Interviewer: The target is a DUF1653 domain-containing protein from Katanobacteria, possibly just one domain of it: MSHTSQEELQSRIHDACQRVDVSATYFHYKDIDRLKPYKIVSIALDEATEEVCVVYQAQYGERLTWIRTVQDFCSNVEVENVELARFSR

The starting binder is a nanobody, numbered sequentially along its chain: QVQLVESGGGLVQAGGSLRLSCAVSGRISGIFLLGWFRQAPGKEREFVATILSINDRTLYADSVKGRFTISRDTAKNMVFLQMNSLKIEDTALYYCAVKIGISKRSYRDPGAYNYWGQGTQVTVSS

Predicted starting complex, target first:
Amino acid sequence: MSHTSQEELQSRIHDACQRVDVSATYFHYKDIDRLKPYKIVSIALDEATEEVCVVYQAQYGERLTWIRTVQDFCSNVEVENVELARFSR
Amino acid sequence: QVQLVESGGGLVQAGGSLRLSCAVSGRISGIFLLGWFRQAPGKEREFVATILSINDRTLYADSVKGRFTISRDTAKNMVFLQMNSLKIEDTALYYCAVKIGISKRSYRDPGAYNYWGQGTQVTVSS
């Protein structure tokens, strides 16, 4: 039923942990002065989509907890003809 | 609120070298680009070089690639332009400029930059 799907999902989680350093502090590319740090809370599966997500928490302001897919979190953006990581350590 | 003061301009013979400096002071927050532009008499202000604050990536106008080098000293809030192999056509008033924040405007567009210095004259003689 979902044995093959579960094995694939576990592989995706493993791959995500290679791309996201769960012990690191991350910054969004728009945070030019790096004043808005984020910590990684966990790597998790979205139950509805089965996508692997990064759960991360602001270490500033109200300390809100956010979620993005690993693909989106680790993606690049193009700014002024320069490619930047969306989140960087 | 940001002040930019250029220095190091002067008269130099073709083939020579000159190093420009730009002191950045005041309440500085969110600087994304630090760059150099130049304007010769009767011409539009043109892009020379810029450096990204977040990773120190450098970008150059084609006319100066290989001859000019932009750099900075973050601790001293200084930006530099090393100009080698100077040509008569490099004669211009050189401006330091900074861009606050990220926008869709090109780094080559003078209008993208928020603060400007008064300029320092570079004159290249034959």

Where is the site?

Designer: It spans the target's loop residues Y29, K30, I32, D33, R34, E80, N81 and S88, and its strand residues V79 and V82 through A85. All structures and binding effects here are computed, not measured. Each variant is compared with the template, the best design so far.

Interviewer: What do I54->M in CDR2 and S103->D in CDR3 do?

Designer: They are predicted to weaken binding. Neither the start nor this variant docks convincingly, so contacts offer no explanation.

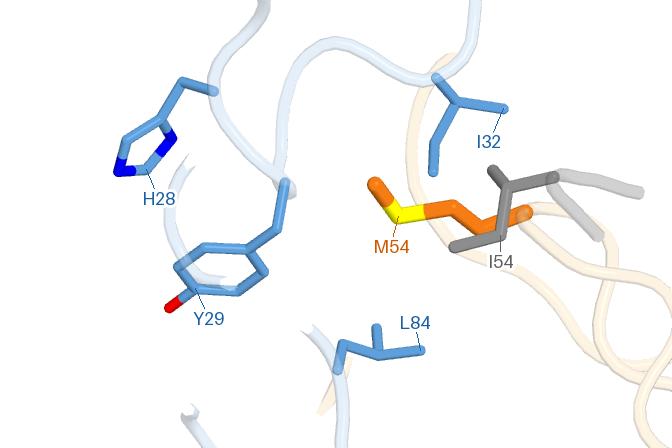
I54->M near target Y29, I32 and L84, with the old side chain gray, the new one orange and target residues blue. Each close-up shows one of several predicted models, with close polar atoms joined by dashes; the discussion ignores those that don't recur across predictions.

Interviewer: And L52->V and N55->Q in CDR2, with I102->F in CDR3?

Designer: Computed binding goes up, making this the template. A defined pose appears, with V52 against target V82. Q55 lies along target L84, A85 and S88, hydrogen bonding to the A85 backbone. F102 meets target Y29, K30, I32 and V79, a largely nonpolar patch that plausibly suits a ring. The three edits share the credit.

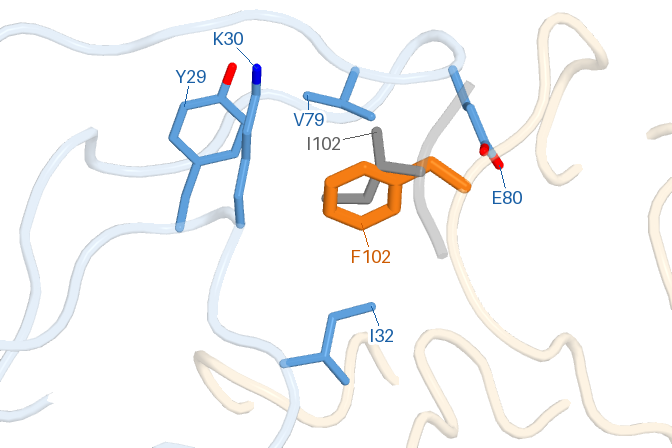
I102->F beside target Y29, K30, I32 and V79.

Interviewer: How about G101->Y and S106->E, both in CDR3?

Designer: They are expected to reduce affinity sharply, and the pose becomes uncertain. G101 grazes target I32 and E80, perhaps leaving no room for tyrosine. S106 hydrogen bonds to target N81, and glutamate there would bring negative charge toward target E80.

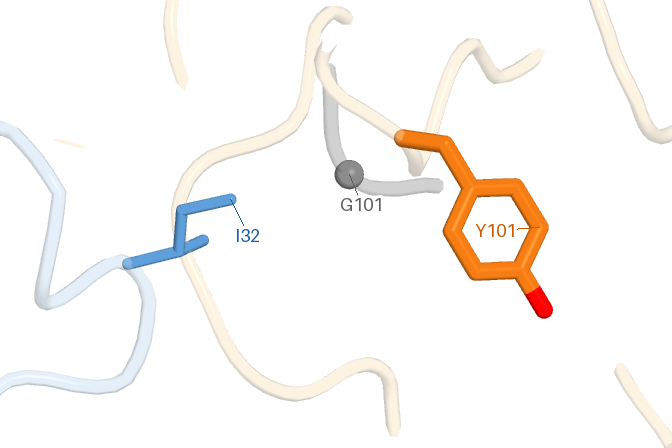
G101->Y near target I32, laid onto the template's pose.

Interviewer: What about I54->M with R57->K in CDR2?

Designer: This pair is predicted to strengthen binding and is carried forward. I54 rests on target Y29 and I32; the unbranched M54 reaches I32 and R34, and its backbone hydrogen bonds to R34. K57 keeps arginine's hydrogen bond to the target's E83 backbone and adds packing against V82 and E83. Binder V52 shifts from target V82 to L84.

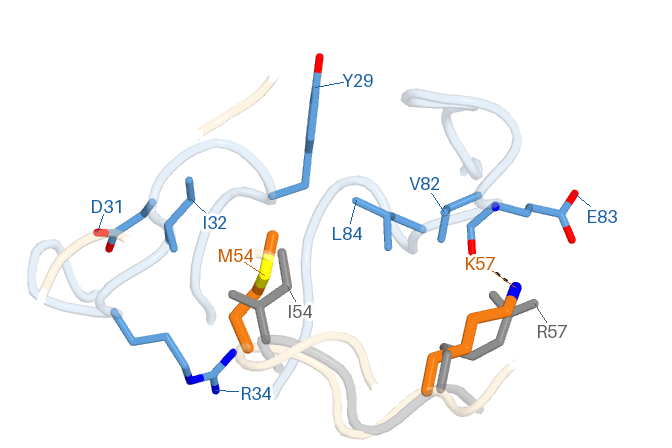
I54->M and R57->K among target I32, R34, V82 and E83.

Interviewer: Suppose Q55->D comes with K57->R?

Designer: Computed binding goes down steeply. D55 holds none of glutamine's contacts, perhaps because it is shorter and charged. R57 keeps the bond to the target's E83 backbone but not the packing. Binder V52 also loses target L84, and M54 loses target R34.

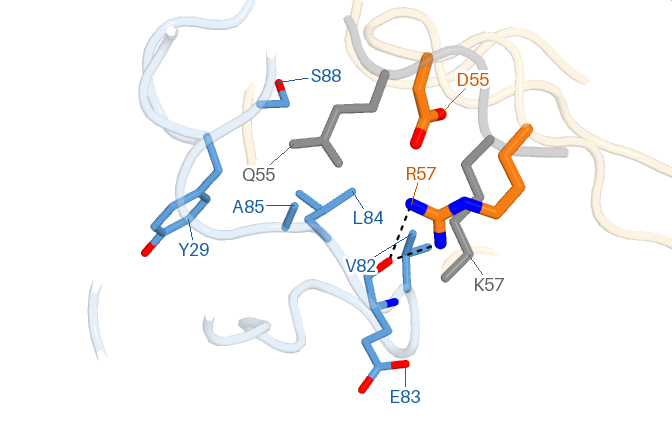
K57->R and Q55->D along target V82, E83, L84 and A85.

Interviewer: And I31->S in CDR1 with M54->F?

Designer: Expect greatly reduced affinity, with no reliable pose. I31 only brushes target I32 and D33, whereas M54 sits against target I32 and R34. A rigid ring may fit there poorly, though either edit could be responsible.

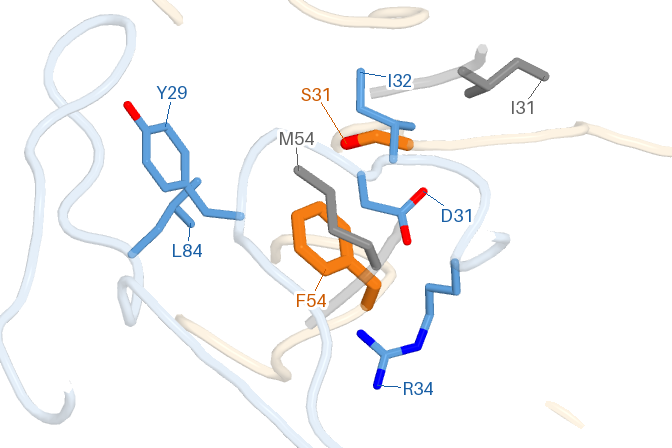
M54->F and I31->S near target D31, I32 and R34.

Interviewer: What happens with M54->I, Q55->N and F102->L?

Designer: They are predicted to weaken binding substantially. I54 keeps target I32 but loses R34. N55, a carbon shorter than glutamine, just skims target L84, and binder K57 lets go of target E83. L102 retains phenylalanine's partners, so the trouble seems to lie mainly in CDR2.

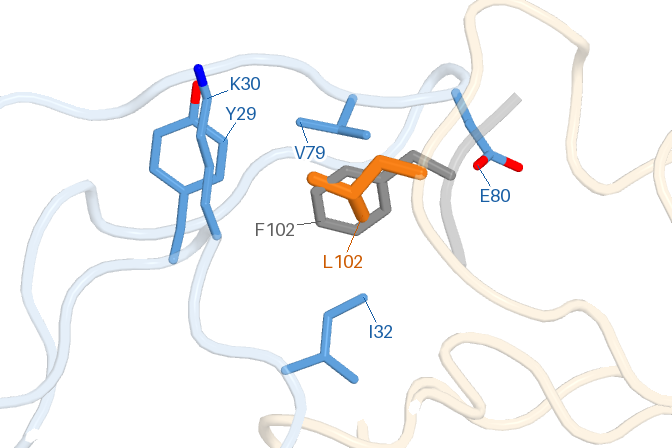
F102->L against target Y29, K30, I32 and V79.

Interviewer: How do G101->E and S103->W fare?

Designer: Computed binding goes down. E101 loses glycine's light contact with target I32 and E80. W103 gains packing on target Y29, K30 and V79, while the backbone hydrogen bond to target E80 passes from binder 103 to K104. The added packing may not offset an acid placed near E80.

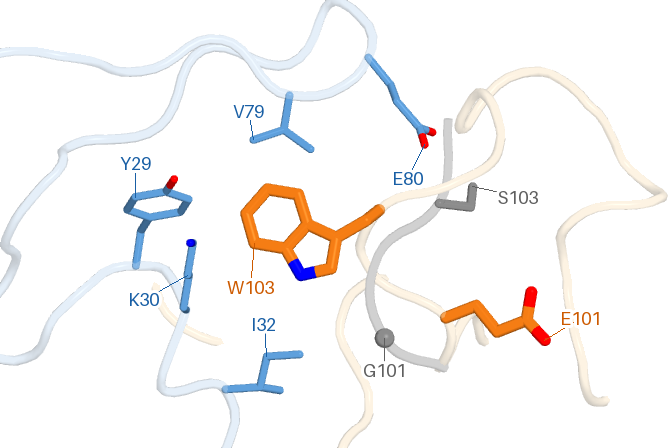
S103->W and G101->E near target Y29, K30, V79 and E80.

Interviewer: And Q55->G with F102->L?

Designer: They are expected to reduce affinity severely, leaving no dependable pose. Glycine has no side chain to span target L84, A85 and S88, and leucine offers less surface to the patch around target I32.

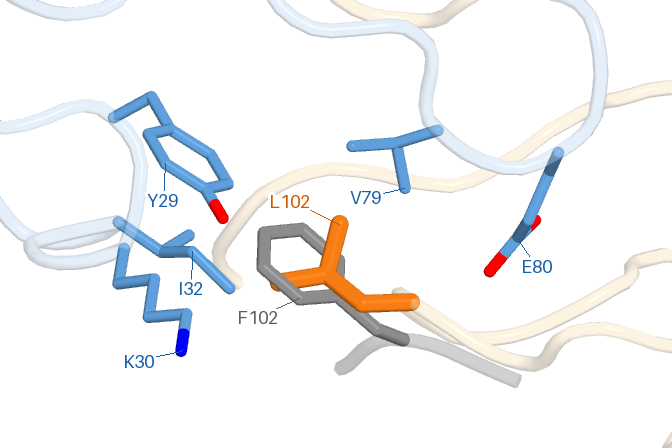
F102->L near target Y29, K30, I32 and V79.

Interviewer: What does F32->Y in CDR1 do alone?

Designer: It is predicted to strengthen binding, and joins the template. F32 packs against target V79, E80 and L84; Y32 touches those more lightly, along with I32 and V82. Binder F102 loses target Y29. The hydroxyl may suit a partly polar setting, but the contacts don't explain the gain.

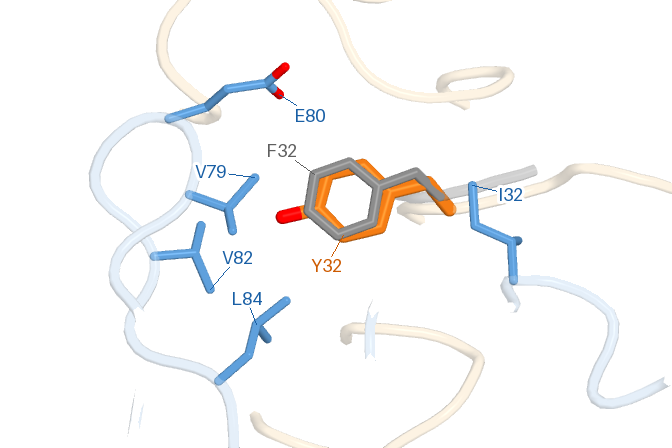
F32->Y among target I32, V79, E80, V82 and L84.

Interviewer: What about G30->K in CDR1 with Q55->M?

Designer: Computed binding goes down a long way, and no clear pose remains. G30's backbone hydrogen bonds to target D33, possibly in a shape that favors glycine. Methionine has roughly glutamine's reach but cannot donate its hydrogen bond to the target's A85 backbone.

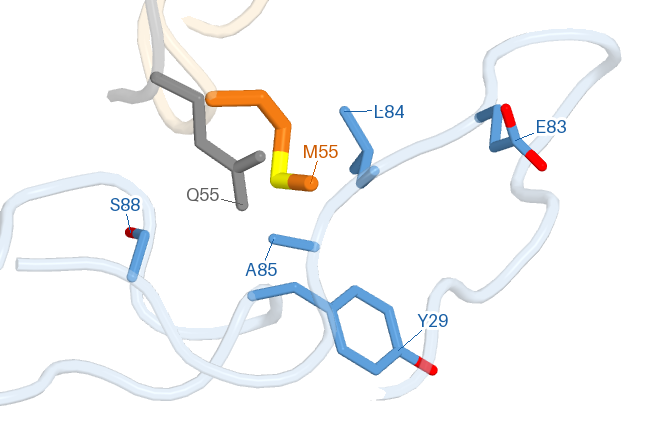
Q55->M near target L84, A85 and S88, laid onto the template's pose.

Interviewer: And S29->V in CDR1, L59->F in CDR2 and F102->L?

Designer: Together they are expected to reduce affinity. V29 still skims target D33, and F59 still covers target V82. L102 gains target Y29 but loses V79 and E80. Binder K99's salt bridge and S103's backbone bond to target E80 both vanish, which may explain the drop.

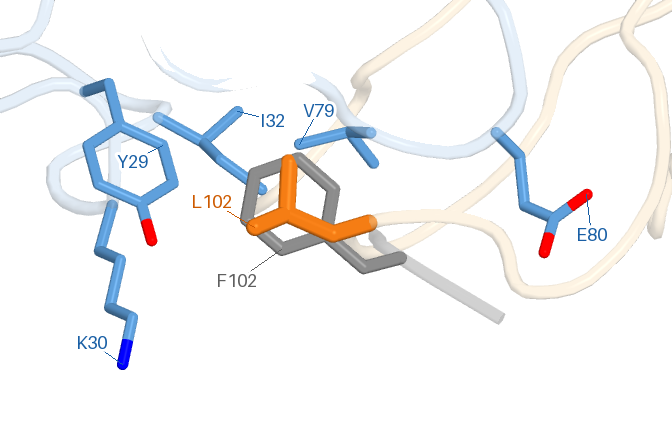
F102->L beside target K30, I32, V79 and E80.

Interviewer: How about Y32->Q with S103->K?

Designer: They are predicted to weaken binding greatly, with the docking unresolved. Glutamine removes the ring lying near target V79, V82 and L84. Lysine might disturb the stretch where S103's backbone bonds to target E80.

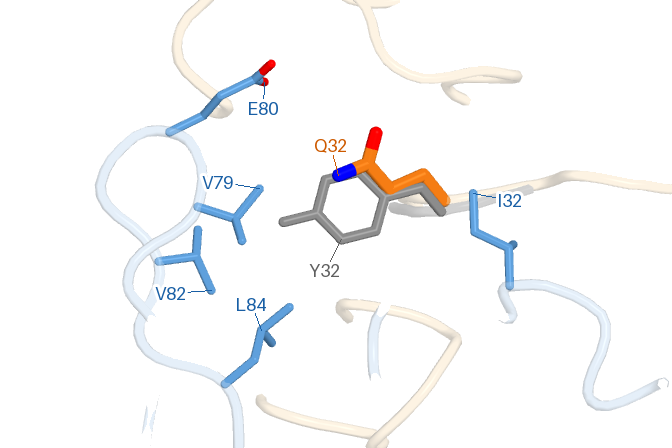
Y32->Q near target V79, E80, V82 and L84.

Interviewer: And K99->E with F102->K, both in CDR3?

Designer: Computed binding goes down heavily, and the pose is no longer credible. E99 would turn the salt bridge with target E80 into repulsion. K102 would put a charge against target I32 and V79, close to K30. Either could suffice.

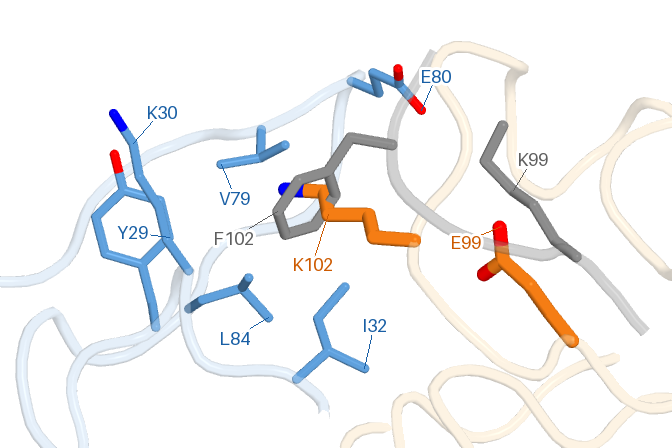
F102->K and K99->E near target K30, I32, V79 and E80.

Interviewer: What about Y32->T, with S53->N and M54->R in CDR2?

Designer: A large reduction in affinity is expected. T32 contacts only target I32, and N53 loses serine's light touch on it. R54 hydrogen bonds to that residue's backbone but brings positive charge close to target R34. Binder K57 gains a salt bridge with target E83, while K99 loses its bridge with E80 and L59 leaves target V82.

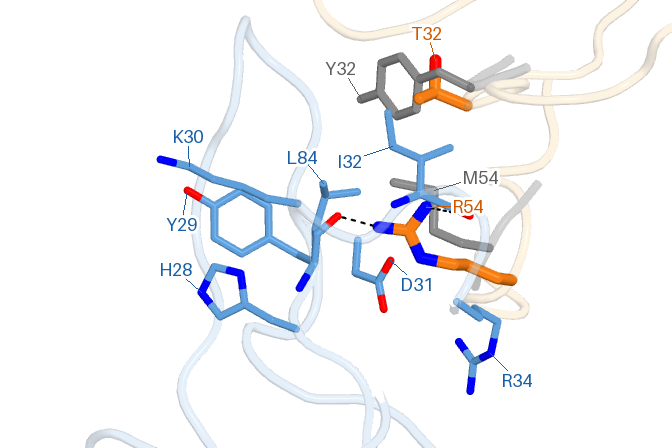
M54->R and Y32->T around target I32, R34 and L84.

Interviewer: And G111->E in CDR3?

Designer: Computed binding is essentially unchanged, and the template stays. Neither residue makes lasting contact with the target, which probably explains the tolerance.

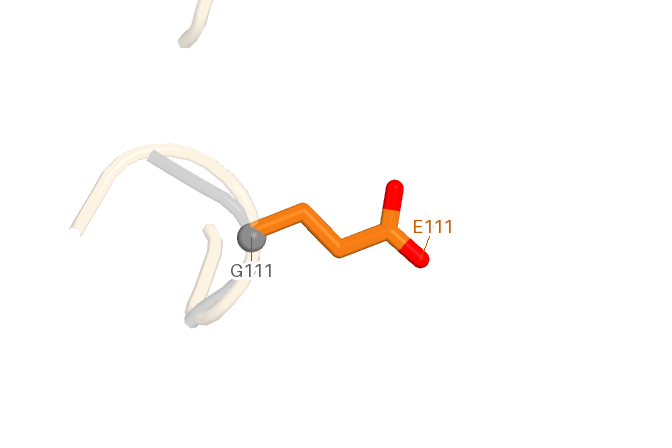
G111->E, with no target residue close enough to draw.

Interviewer: What does L59->G do?

Designer: By itself it is predicted to weaken binding drastically, with no trustworthy pose. Leucine covers target V82 and glycine cannot, so this hydrophobic contact appears important, although glycine might also loosen the binder's backbone.

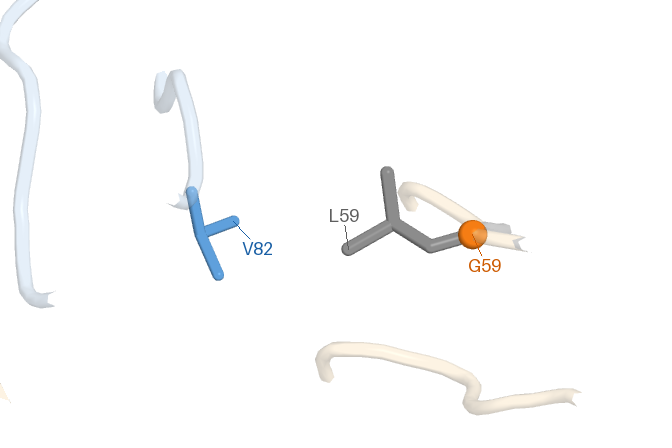
L59->G near target V82, laid onto the template's pose.

Interviewer: How about S53->Q with R108->N in CDR3?

Designer: They are expected to enhance affinity, and become part of the template. S53 only grazes target I32, while the longer Q53 hydrogen bonds to its backbone. Binder K57 picks up target V82, F102 regains target Y29, and Y107 forms a backbone-to-backbone bond with target E80. Position 108 has no stable contact either way, so Q53 is the likelier cause, though it isn't isolated.

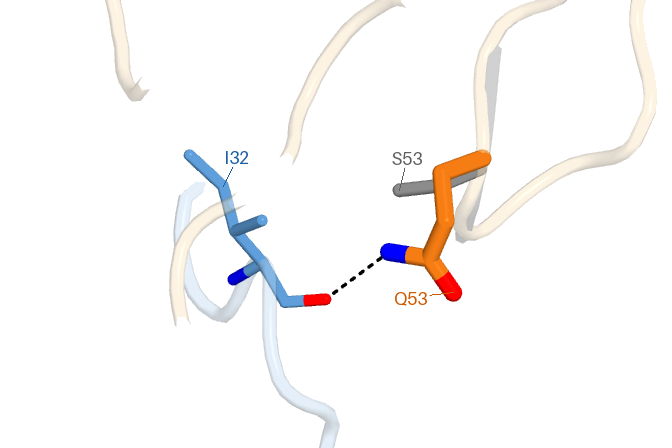
S53->Q beside target I32.

Interviewer: And Q55->D with S103->T?

Designer: Computed binding goes down sharply. T103 preserves the backbone bond to target E80, but D55 again loses target L84, A85 and S88, making it the main suspect. Binder M54's packing on target R34 and K57's on target V82 also disappear.

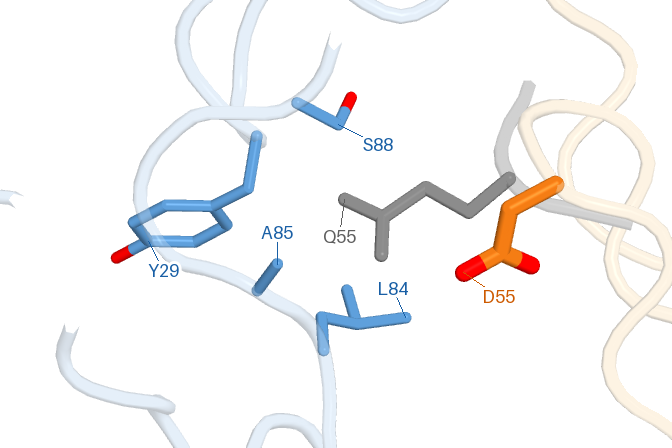
Q55->D near target L84, A85 and S88.

Interviewer: Which design is best overall?

Designer: The one carrying F32->Y, L52->V, S53->Q, I54->M, N55->Q, R57->K, I102->F and R108->N. It is predicted to bind far more strongly than the start, with a confidently modelled interface: QVQLVESGGGLVQAGGSLRLSCAVSGRISGIYLLGWFRQAPGKEREFVATIVQMQDKTLYADSVKGRFTISRDTAKNMVFLQMNSLKIEDTALYYCAVKIGFSKRSYNDPGAYNYWGQGTQVTVSS

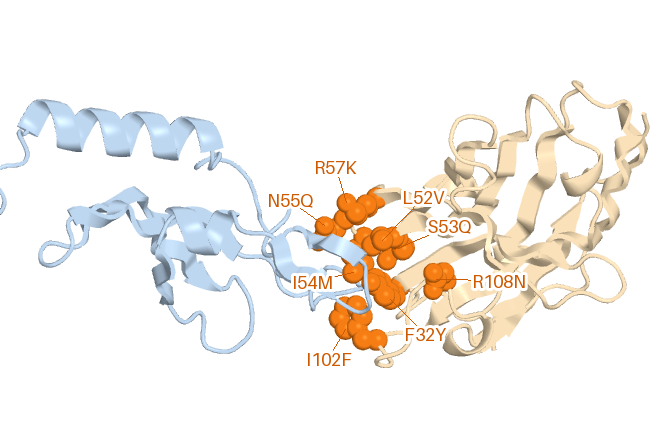
The final complex, with the target pale blue, the binder pale orange and side chains that differ from the start as orange spheres.

Interviewer: What does this target want from a binder?

Designer: The predictions favor hydrophobic cover combined with backbone hydrogen bonds. In CDR2, that means V52 on target L84, L59 on target V82 and a flexible M54 against target I32 and R34. Long donors, Q53, Q55 and K57, reach the target's backbone at I32, A85 and E83 respectively.

In CDR3, they favor an aromatic F102 on the target's Y29, K30, I32 and V79 patch, and a positive K99 opposite target E80. The backbones of S103 and Y107 also hold target E80, while S106 bonds to target N81. In CDR1, they favor Y32, and G30 beside target D33.

They argue against stripping binder L59's side chain, shortening Q55 or removing its amide, enlarging G101, and placing acids near target E80 or positive charge against target R34. Most of these warnings come from combined edits, so they are less certain than the isolated result at 59.